# Reshaping a nanobody against a PIN domain protein

A histidine on a helix is the landmark of this site on the target, a PIN domain-containing protein from Rhodobacterales. Nearby, a strand presents an arginine and a lysine to the binder, a nanobody. All structures and binding outcomes here are computed rather than measured.

Target sequence: MKAVLDACVLYPTVLREILQGAAAAGLYDPVFSERILREWVLATAKLGADAPATAVGEAATLRAAFPRALTRERPEIEARLLLPDPNDVHVLATAIASGADAIVTFNAQDFPGHVLAAEGIARKPEILFRPPDEGL

Starting nanobody: EVQLQESGGGLVQAGGSLRLSCAASGRTFGIDEIGWFRQAPGKEREFVAEIFRNGITTYYADSVKGRFTISRDNAKNTVYLQMNSLKPEDTAVYYCAALEWGDPGFDYWGQGTQVTVSS

Computed backbone of the complex, before any changes:
Amino acid sequence: MKAVLDACVLYPTVLREILQGAAAAGLYDPVFSERILREWVLATAKLGADAPATAVGEAATLRAAFPRALTRERPEIEARLLLPDPNDVHVLATAIASGADAIVTFNAQDFPGHVLAAEGIARKPEILFRPPDEGL
Amino acid sequence: EVQLQESGGGLVQAGGSLRLSCAASGRTFGIDEIGWFRQAPGKEREFVAEIFRNGITTYYADSVKGRFTISRDNAKNTVYLQMNSLKPEDTAVYYCAALEWGDPGFDYWGQGTQVTVSS
Repeated sequence: MKAVLDACVLYPTVLREILQGAAAAGLYDPVFSERILREWVLATAKLGADAPATAVGEAATLRAAFPRALTRERPEIEARLLLPDPNDVHVLATAIASGADAIVTFNAQDFPGHVLAAEGIARKPEILFRPPDEGL
Repeated sequence: EVQLQESGGGLVQAGGSLRLSCAASGRTFGIDEIGWFRQAPGKEREFVAEIFRNGITTYYADSVKGRFTISRDNAKNTVYLQMNSLKPEDTAVYYCAALEWGDPGFDYWGQGTQVTVSS
């Protein structure tokens, strides 16, 4: 399974480390873009003045651990997409550009089912603990 | 398994109103969204409206915004589509569909209910 990691699931340290460990164990293939990493880093500003610098280092570690996960931003894909919040469009475009099966996010409501179904992309709030789908 | 049953379709004059119901039964715990789709003869099925489990978050196709309202009664496991200011182009078979959490698409579909809007 190939899955885009939204910035909101990278922000909490414990969840990020679980997602990294699962990817390192080969349980899924992570995908992200420079904009996703930048959004994560910027979100840490509310934790204190030094938190963004720490997050920059953590993002660099994530890039180094998963060099094939980094996907180029695709403005031409973004231009054809419509989501309730235009600031989420780049996440969906990254999923399309990389051929991802899913988006891992806490914000399922930002990715309406009728849009994702047209692209064959699922929403995942965290790493799945669900048994394999009987519909395979 | 989830079973969906639509009701409330029929004939109505242009400018009129109808309310469709979608009753969900079975293992509904895993359902994240219920949506309405419609299909006119010779056309592809199109999205109409959807509502999330929270009963608050809703989305509409541009062609129905301001005229249609989707709502949910969690106690009855029923989703409603209030259709006002109906136009002949709203004539279609209306389907409700359910999206299970973690699935890439709407996998559960009702049988459909016919809505016919006369000019």

Numbering is sequential along each chain, with no antibody scheme applied. In the starting model, that histidine, target H114, lies against binder F47 and E50, while target R123 forms salt bridges with binder D32 and E33. The binder's CDR3 covers the target from G120 to P125. Each trial makes replacements in the binder and is compared with the baseline, the best design so far.

## Trial 1: F52->N

The F52->N replacement is predicted to reduce affinity for the target sharply. In CDR2, F52 rests against target A108, Q109 and R123, and with asparagine there the binder has no reliable modelled position. A small polar amide probably cannot replace the broad surface that the ring offers to the alanine and to the carbon stems of the longer side chains. F52 stays.

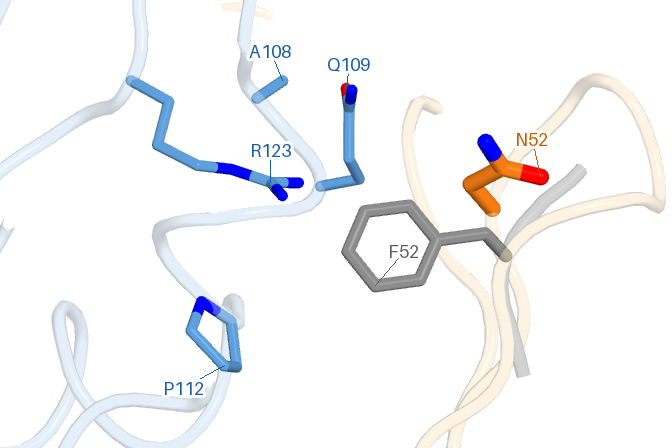
F52->N beside target A108, Q109, P112 and R123, with the old side chain in gray, the new one in orange and target residues in blue. The close-ups each come from a single predicted structure, whose polar contacts are dashed; some don't hold up in repeat predictions, and the text doesn't count them.

## Trial 2: I56->V

Under I56->V, predicted affinity for the target holds steady. Neither side chain makes a lasting contact with the target from this CDR2 position, which likely explains why losing a methyl group matters so little. The baseline keeps I56.

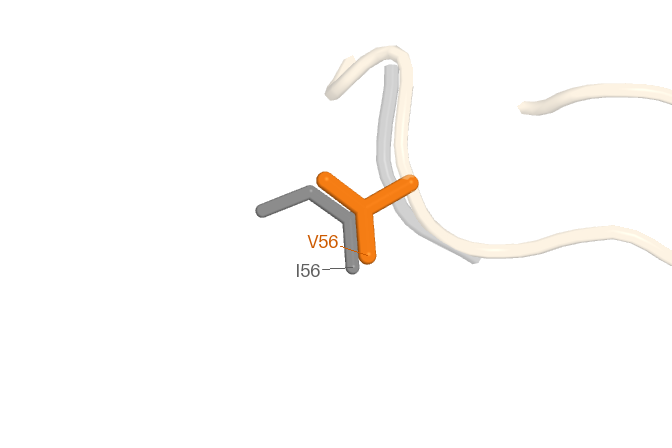
I56->V, with no target residue near enough to be drawn.

## Trial 3: P104->W

After P104->W, the binder is expected to hold the target far more loosely than the baseline does. The compact CDR3 proline sits against target G120, I121 and A122, where a loop runs into the strand. The tryptophan variant cannot be placed with confidence, suggesting that its large, rigid ring does not fit there. It is dropped.

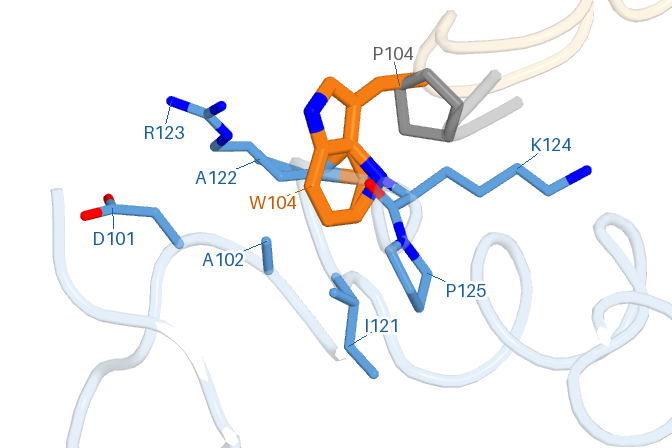
P104->W with target D101, A102 and the stretch from I121 to P125.

## Trial 4: E50->T + G102->W

Together, E50->T + G102->W greatly reduce predicted affinity. In CDR2, E50 hydrogen-bonds to the side chain and backbone of target H114, while in CDR3 the backbone of G102 bonds to target K124. No dependable complex emerges for the variant. Threonine may be too short to reach the histidine, and tryptophan may crowd the strand, but their effects cannot be separated. Neither is kept.

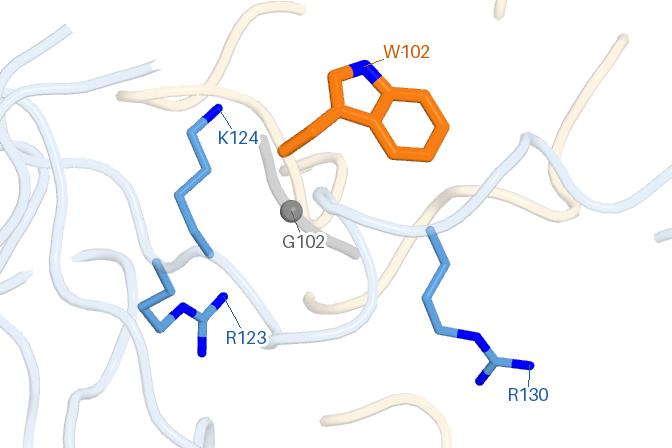
G102->W with target R123, K124 and R130.

## Trial 5: Y59->F + P104->K

Under Y59->F + P104->K, predicted affinity goes up. In CDR2, F59 preserves the ring's contact with target P84 and P112, giving up tyrosine's hydrogen bond to the backbone of target Q109. K104 lies along target G120 and I121 and forms a new salt bridge with target D101. Binder F106 also gains contact with target A117.

Lysine's slender chain and charged tip offer a plausible explanation, although this trial isolates neither replacement. Both enter the baseline.

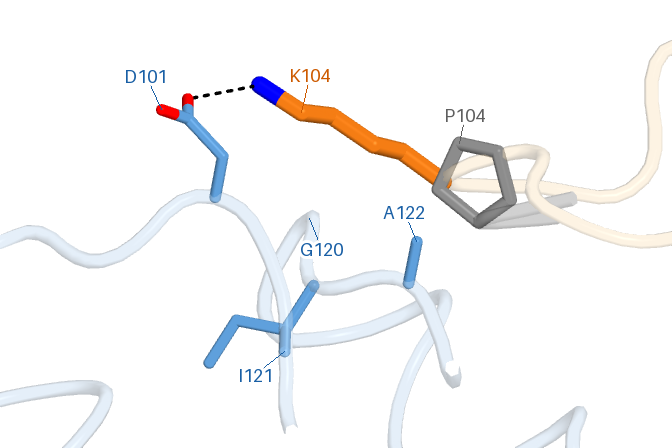
P104->K with target D101, G120, I121 and A122.

## Trial 6: K104->Y

After K104->Y, the modelled binder grips the target much more loosely than the baseline does. Tyrosine has no positive charge to pair with target D101, and the variant finds no convincing placement. As with tryptophan, an aromatic ring seems ill suited to the surface around target G120 and I121. K104 stays.

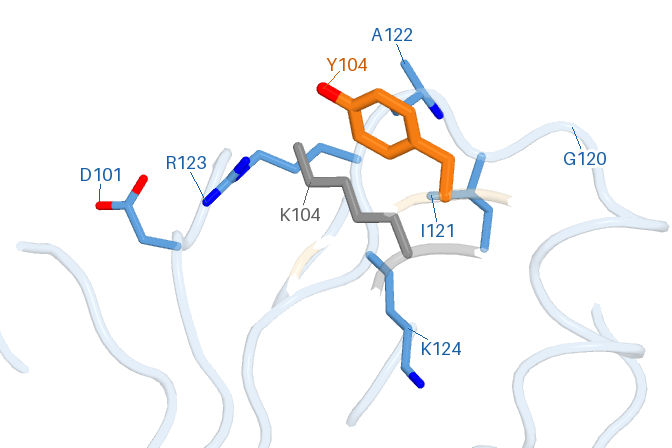
K104->Y with target D101 and the stretch from G120 to K124.

## Trial 7: D103->S + F106->R

The D103->S + F106->R pair is predicted to weaken binding severely. In the baseline's CDR3, D103 only grazes target I121 and A122, whereas F106 covers target G113 and A117 on the helix. The variant's position is too uncertain to assign contacts. Putting a charged arginine over that small nonpolar patch is a likely cause, though serine may contribute. Both replacements are discarded.

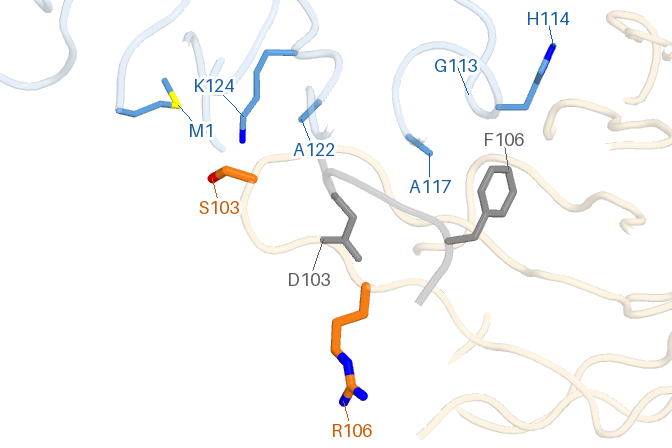
D103->S + F106->R laid onto the baseline's pose, with target residues including G113, H114, A117, A122 and K124.

## Trial 8: F59->G + K104->Q

Under F59->G + K104->Q, computed affinity goes down. Glycine gives up the packing against target P84 and P112. Q104 trades the salt bridge for hydrogen bonds to the backbones of target D101 and G120, and lies along target G120 to A122.

Elsewhere, binder E50 loses its packing and backbone hydrogen bond with target H114, while binder F37 gains contact with that histidine. The new contacts apparently do not repay the losses, which could stem from either replacement. The baseline is unchanged.

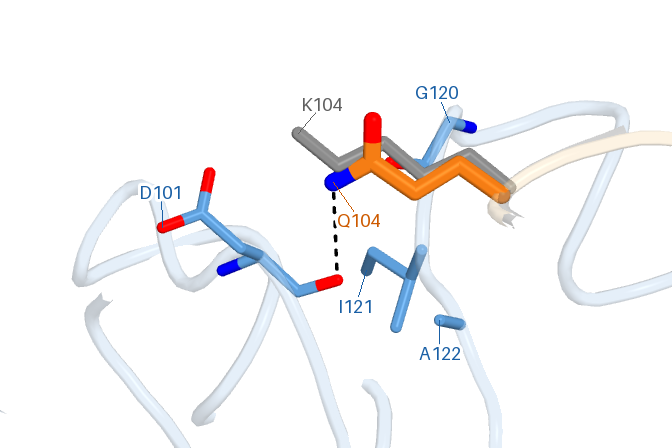
K104->Q with target D101, G120, I121 and A122.

## Trial 9: T57->A + F59->Y

After T57->A + F59->Y, the binder is predicted to hold on more loosely than the baseline does. In CDR2, A57 settles against target Q109, which threonine only brushes in the baseline. Y59 still meets target P84 and P112 and regains its hydrogen bond to the Q109 backbone, but binder F106 loses target A117.

The local gains do not explain the decline. The lost helix contact may matter, or the hydroxyl's bond may not repay the cost of shedding water. Neither replacement is kept.

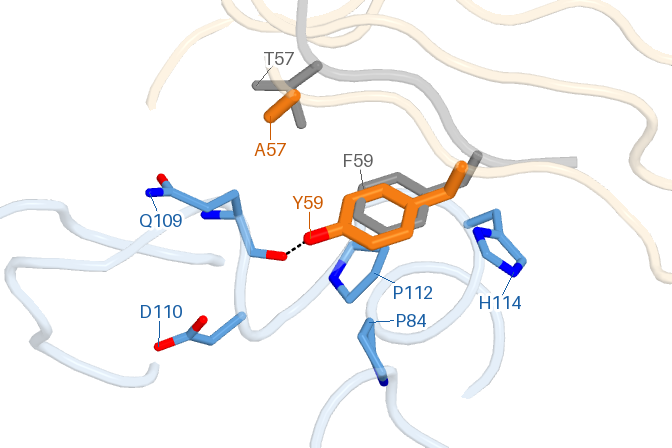
T57->A + F59->Y with target P84, Q109, D110, P112 and H114.

## Trial 10: D103->A

The D103->A replacement greatly enhances predicted affinity. Both side chains merely skim target I121 and A122, so direct contacts do not explain the gain. Perhaps alanine avoids the cost of holding an unpaired charge near the interface, or favors a more suitable CDR3 shape. A103 joins the baseline.

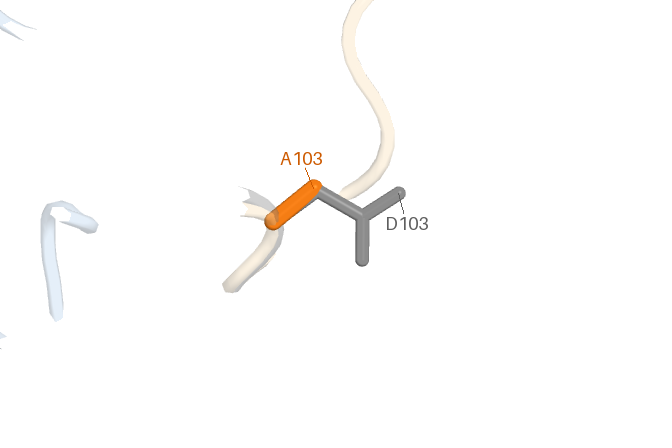
D103->A, with no target residue close enough to appear.

## Trial 11: E50->L + F106->I

Under E50->L + F106->I, predicted affinity falls steeply, and no trustworthy arrangement of the complex is found. Leucine cannot reproduce glutamate's hydrogen bonds to target H114, and branched isoleucine may cover target G113 and A117 less well than a flat ring. Both positions face the same helix, so either could be responsible. E50 and F106 remain.

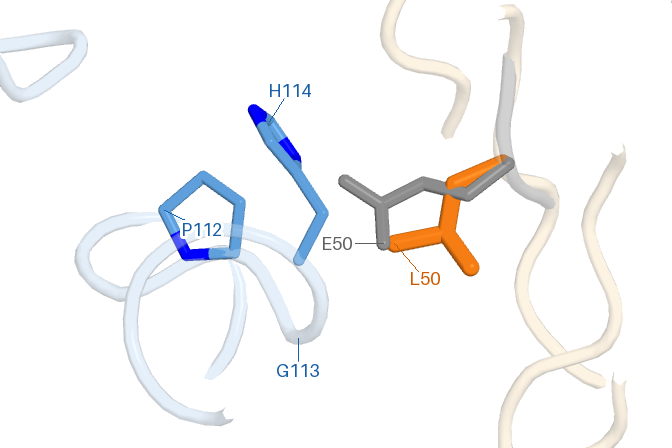
E50->L laid onto the baseline's pose, with target P112, G113 and H114.

## Trial 12: G102->R

After G102->R, the binder's expected hold on the target is far looser than the baseline's. In this baseline, G102 makes only glancing contact with target A122, R123 and K124. Arginine brings a positive charge close to K124, so repulsion is a reasonable inference. Bulk or lost backbone freedom may also count, which would fit the tryptophan variant in trial 4. G102 stays.

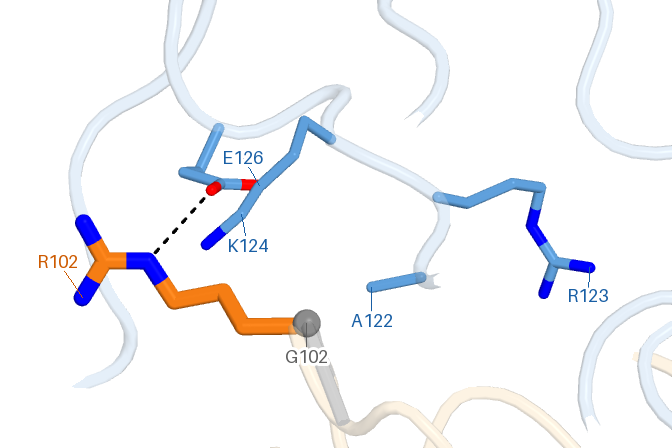
G102->R with target A122, R123, K124 and E126.

## Trial 13: K104->V

The K104->V replacement reduces modelled affinity by a wide margin. Valine still touches target G120, but loses both the packing and the salt bridge with target D101. Since a small side chain fares badly here as well as an aromatic one, lysine's reach and charge appear to be what this baseline needs. K104 is retained.

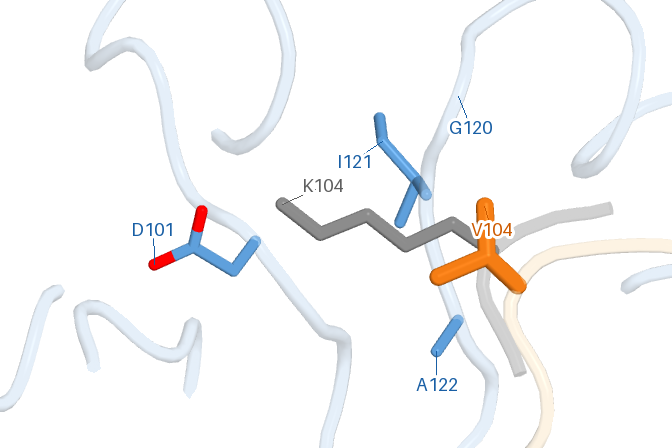
K104->V with target D101, G120, I121 and A122.

## Trial 14: F29->T

Under F29->T, computed affinity stays about level. This CDR1 position exchanges contact with target G135 for contact with target D133, both near the end of the chain. Chain ends are often mobile, so neither contact may be worth much. The baseline keeps F29.

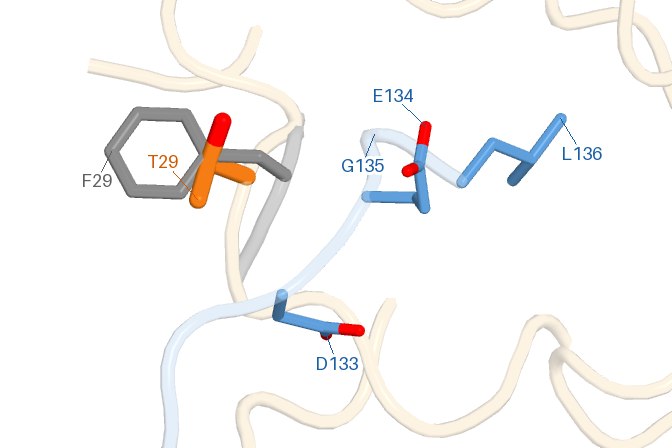
F29->T with target D133, E134, G135 and L136.

## Trial 15: W101->L

After W101->L, the binder is predicted to hold the target more tightly than the baseline does. In the baseline's CDR3, W101 leans on target P125 and R130. Leucine keeps only the proline contact, and the binder shifts on the target. The smaller hydrophobic side chain may let the rest of the interface seat better, though the contacts alone do not show why. L101 is carried forward.

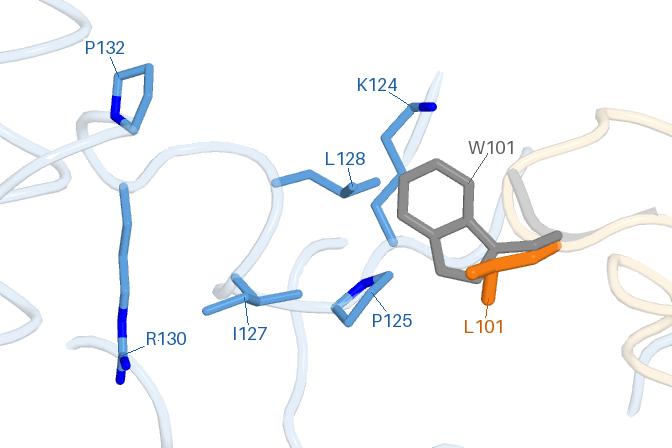
W101->L with target K124, P125, I127, L128, R130 and P132.

## Trial 16: D32->G + E50->D

The D32->G + E50->D pair strongly reduces predicted affinity. Glycine removes a CDR1 salt bridge to target R123. Aspartate keeps the charge at position 50 but scarcely reaches target G113 and H114, to which glutamate hydrogen-bonds. Binder L99 gains contact with target G113, apparently too little to compensate. Either loss could drive the result, and neither replacement is kept.

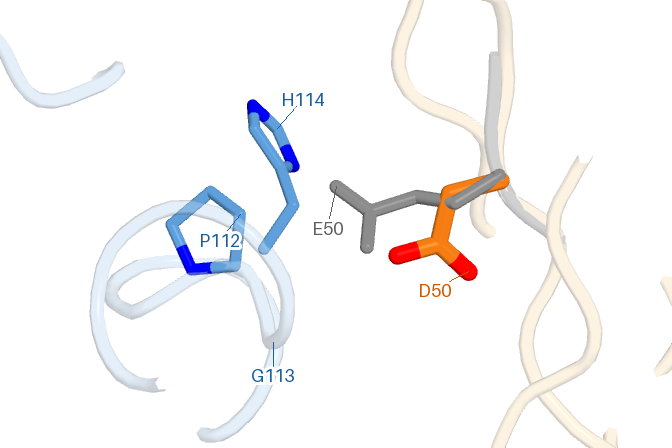
E50->D with target P112, G113 and H114.

## What this target wants from a binder

The best design carries Y59->F + W101->L + D103->A + P104->K. It is predicted to bind far better than the starting nanobody, and its interface is modelled with confidence.

Final sequence: EVQLQESGGGLVQAGGSLRLSCAASGRTFGIDEIGWFRQAPGKEREFVAEIFRNGITTFYADSVKGRFTISRDNAKNTVYLQMNSLKPEDTAVYYCAALELGAKGFDYWGQGTQVTVSS

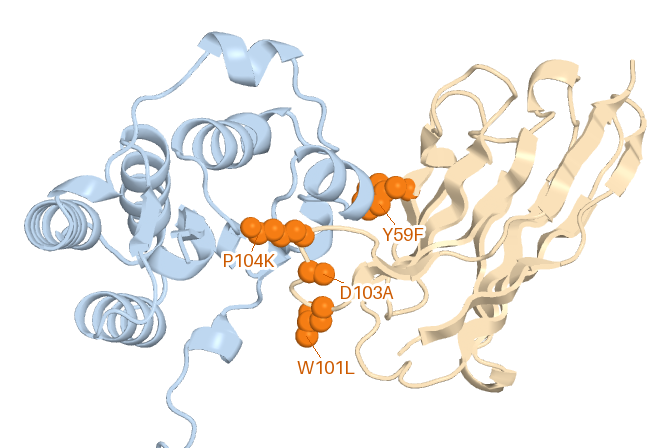
The whole final complex, with the target in pale blue, the binder in pale orange and side chains that differ from the start as orange spheres.

Around target H114, the predictions favor a glutamate at binder position 50, long enough to hydrogen-bond to the histidine and the adjoining backbone. Aromatic binder residues surround it: F47 on target H114, F52 on A108, Q109 and R123, F59 on P84 and P112, and F106 on G113 and A117. Binder D32 and E33 supply acidic partners for target R123. Of these binder positions, only 52 is tested alone, so the other preferences rest on paired replacements or on contacts.

In CDR3, the predictions favor leucine over tryptophan at 101, against target P125, along with glycine at 102 and alanine over aspartate at 103. At 104 they favor a lysine that reaches target D101.

They argue against aromatic rings or valine at binder position 104, a large or positive side chain at 102 beside target K124, and a small polar residue at 52. More tentatively, they also disfavor shortening or neutralizing binder E50, removing the charge at 32, and giving up the rings at 59 and 106.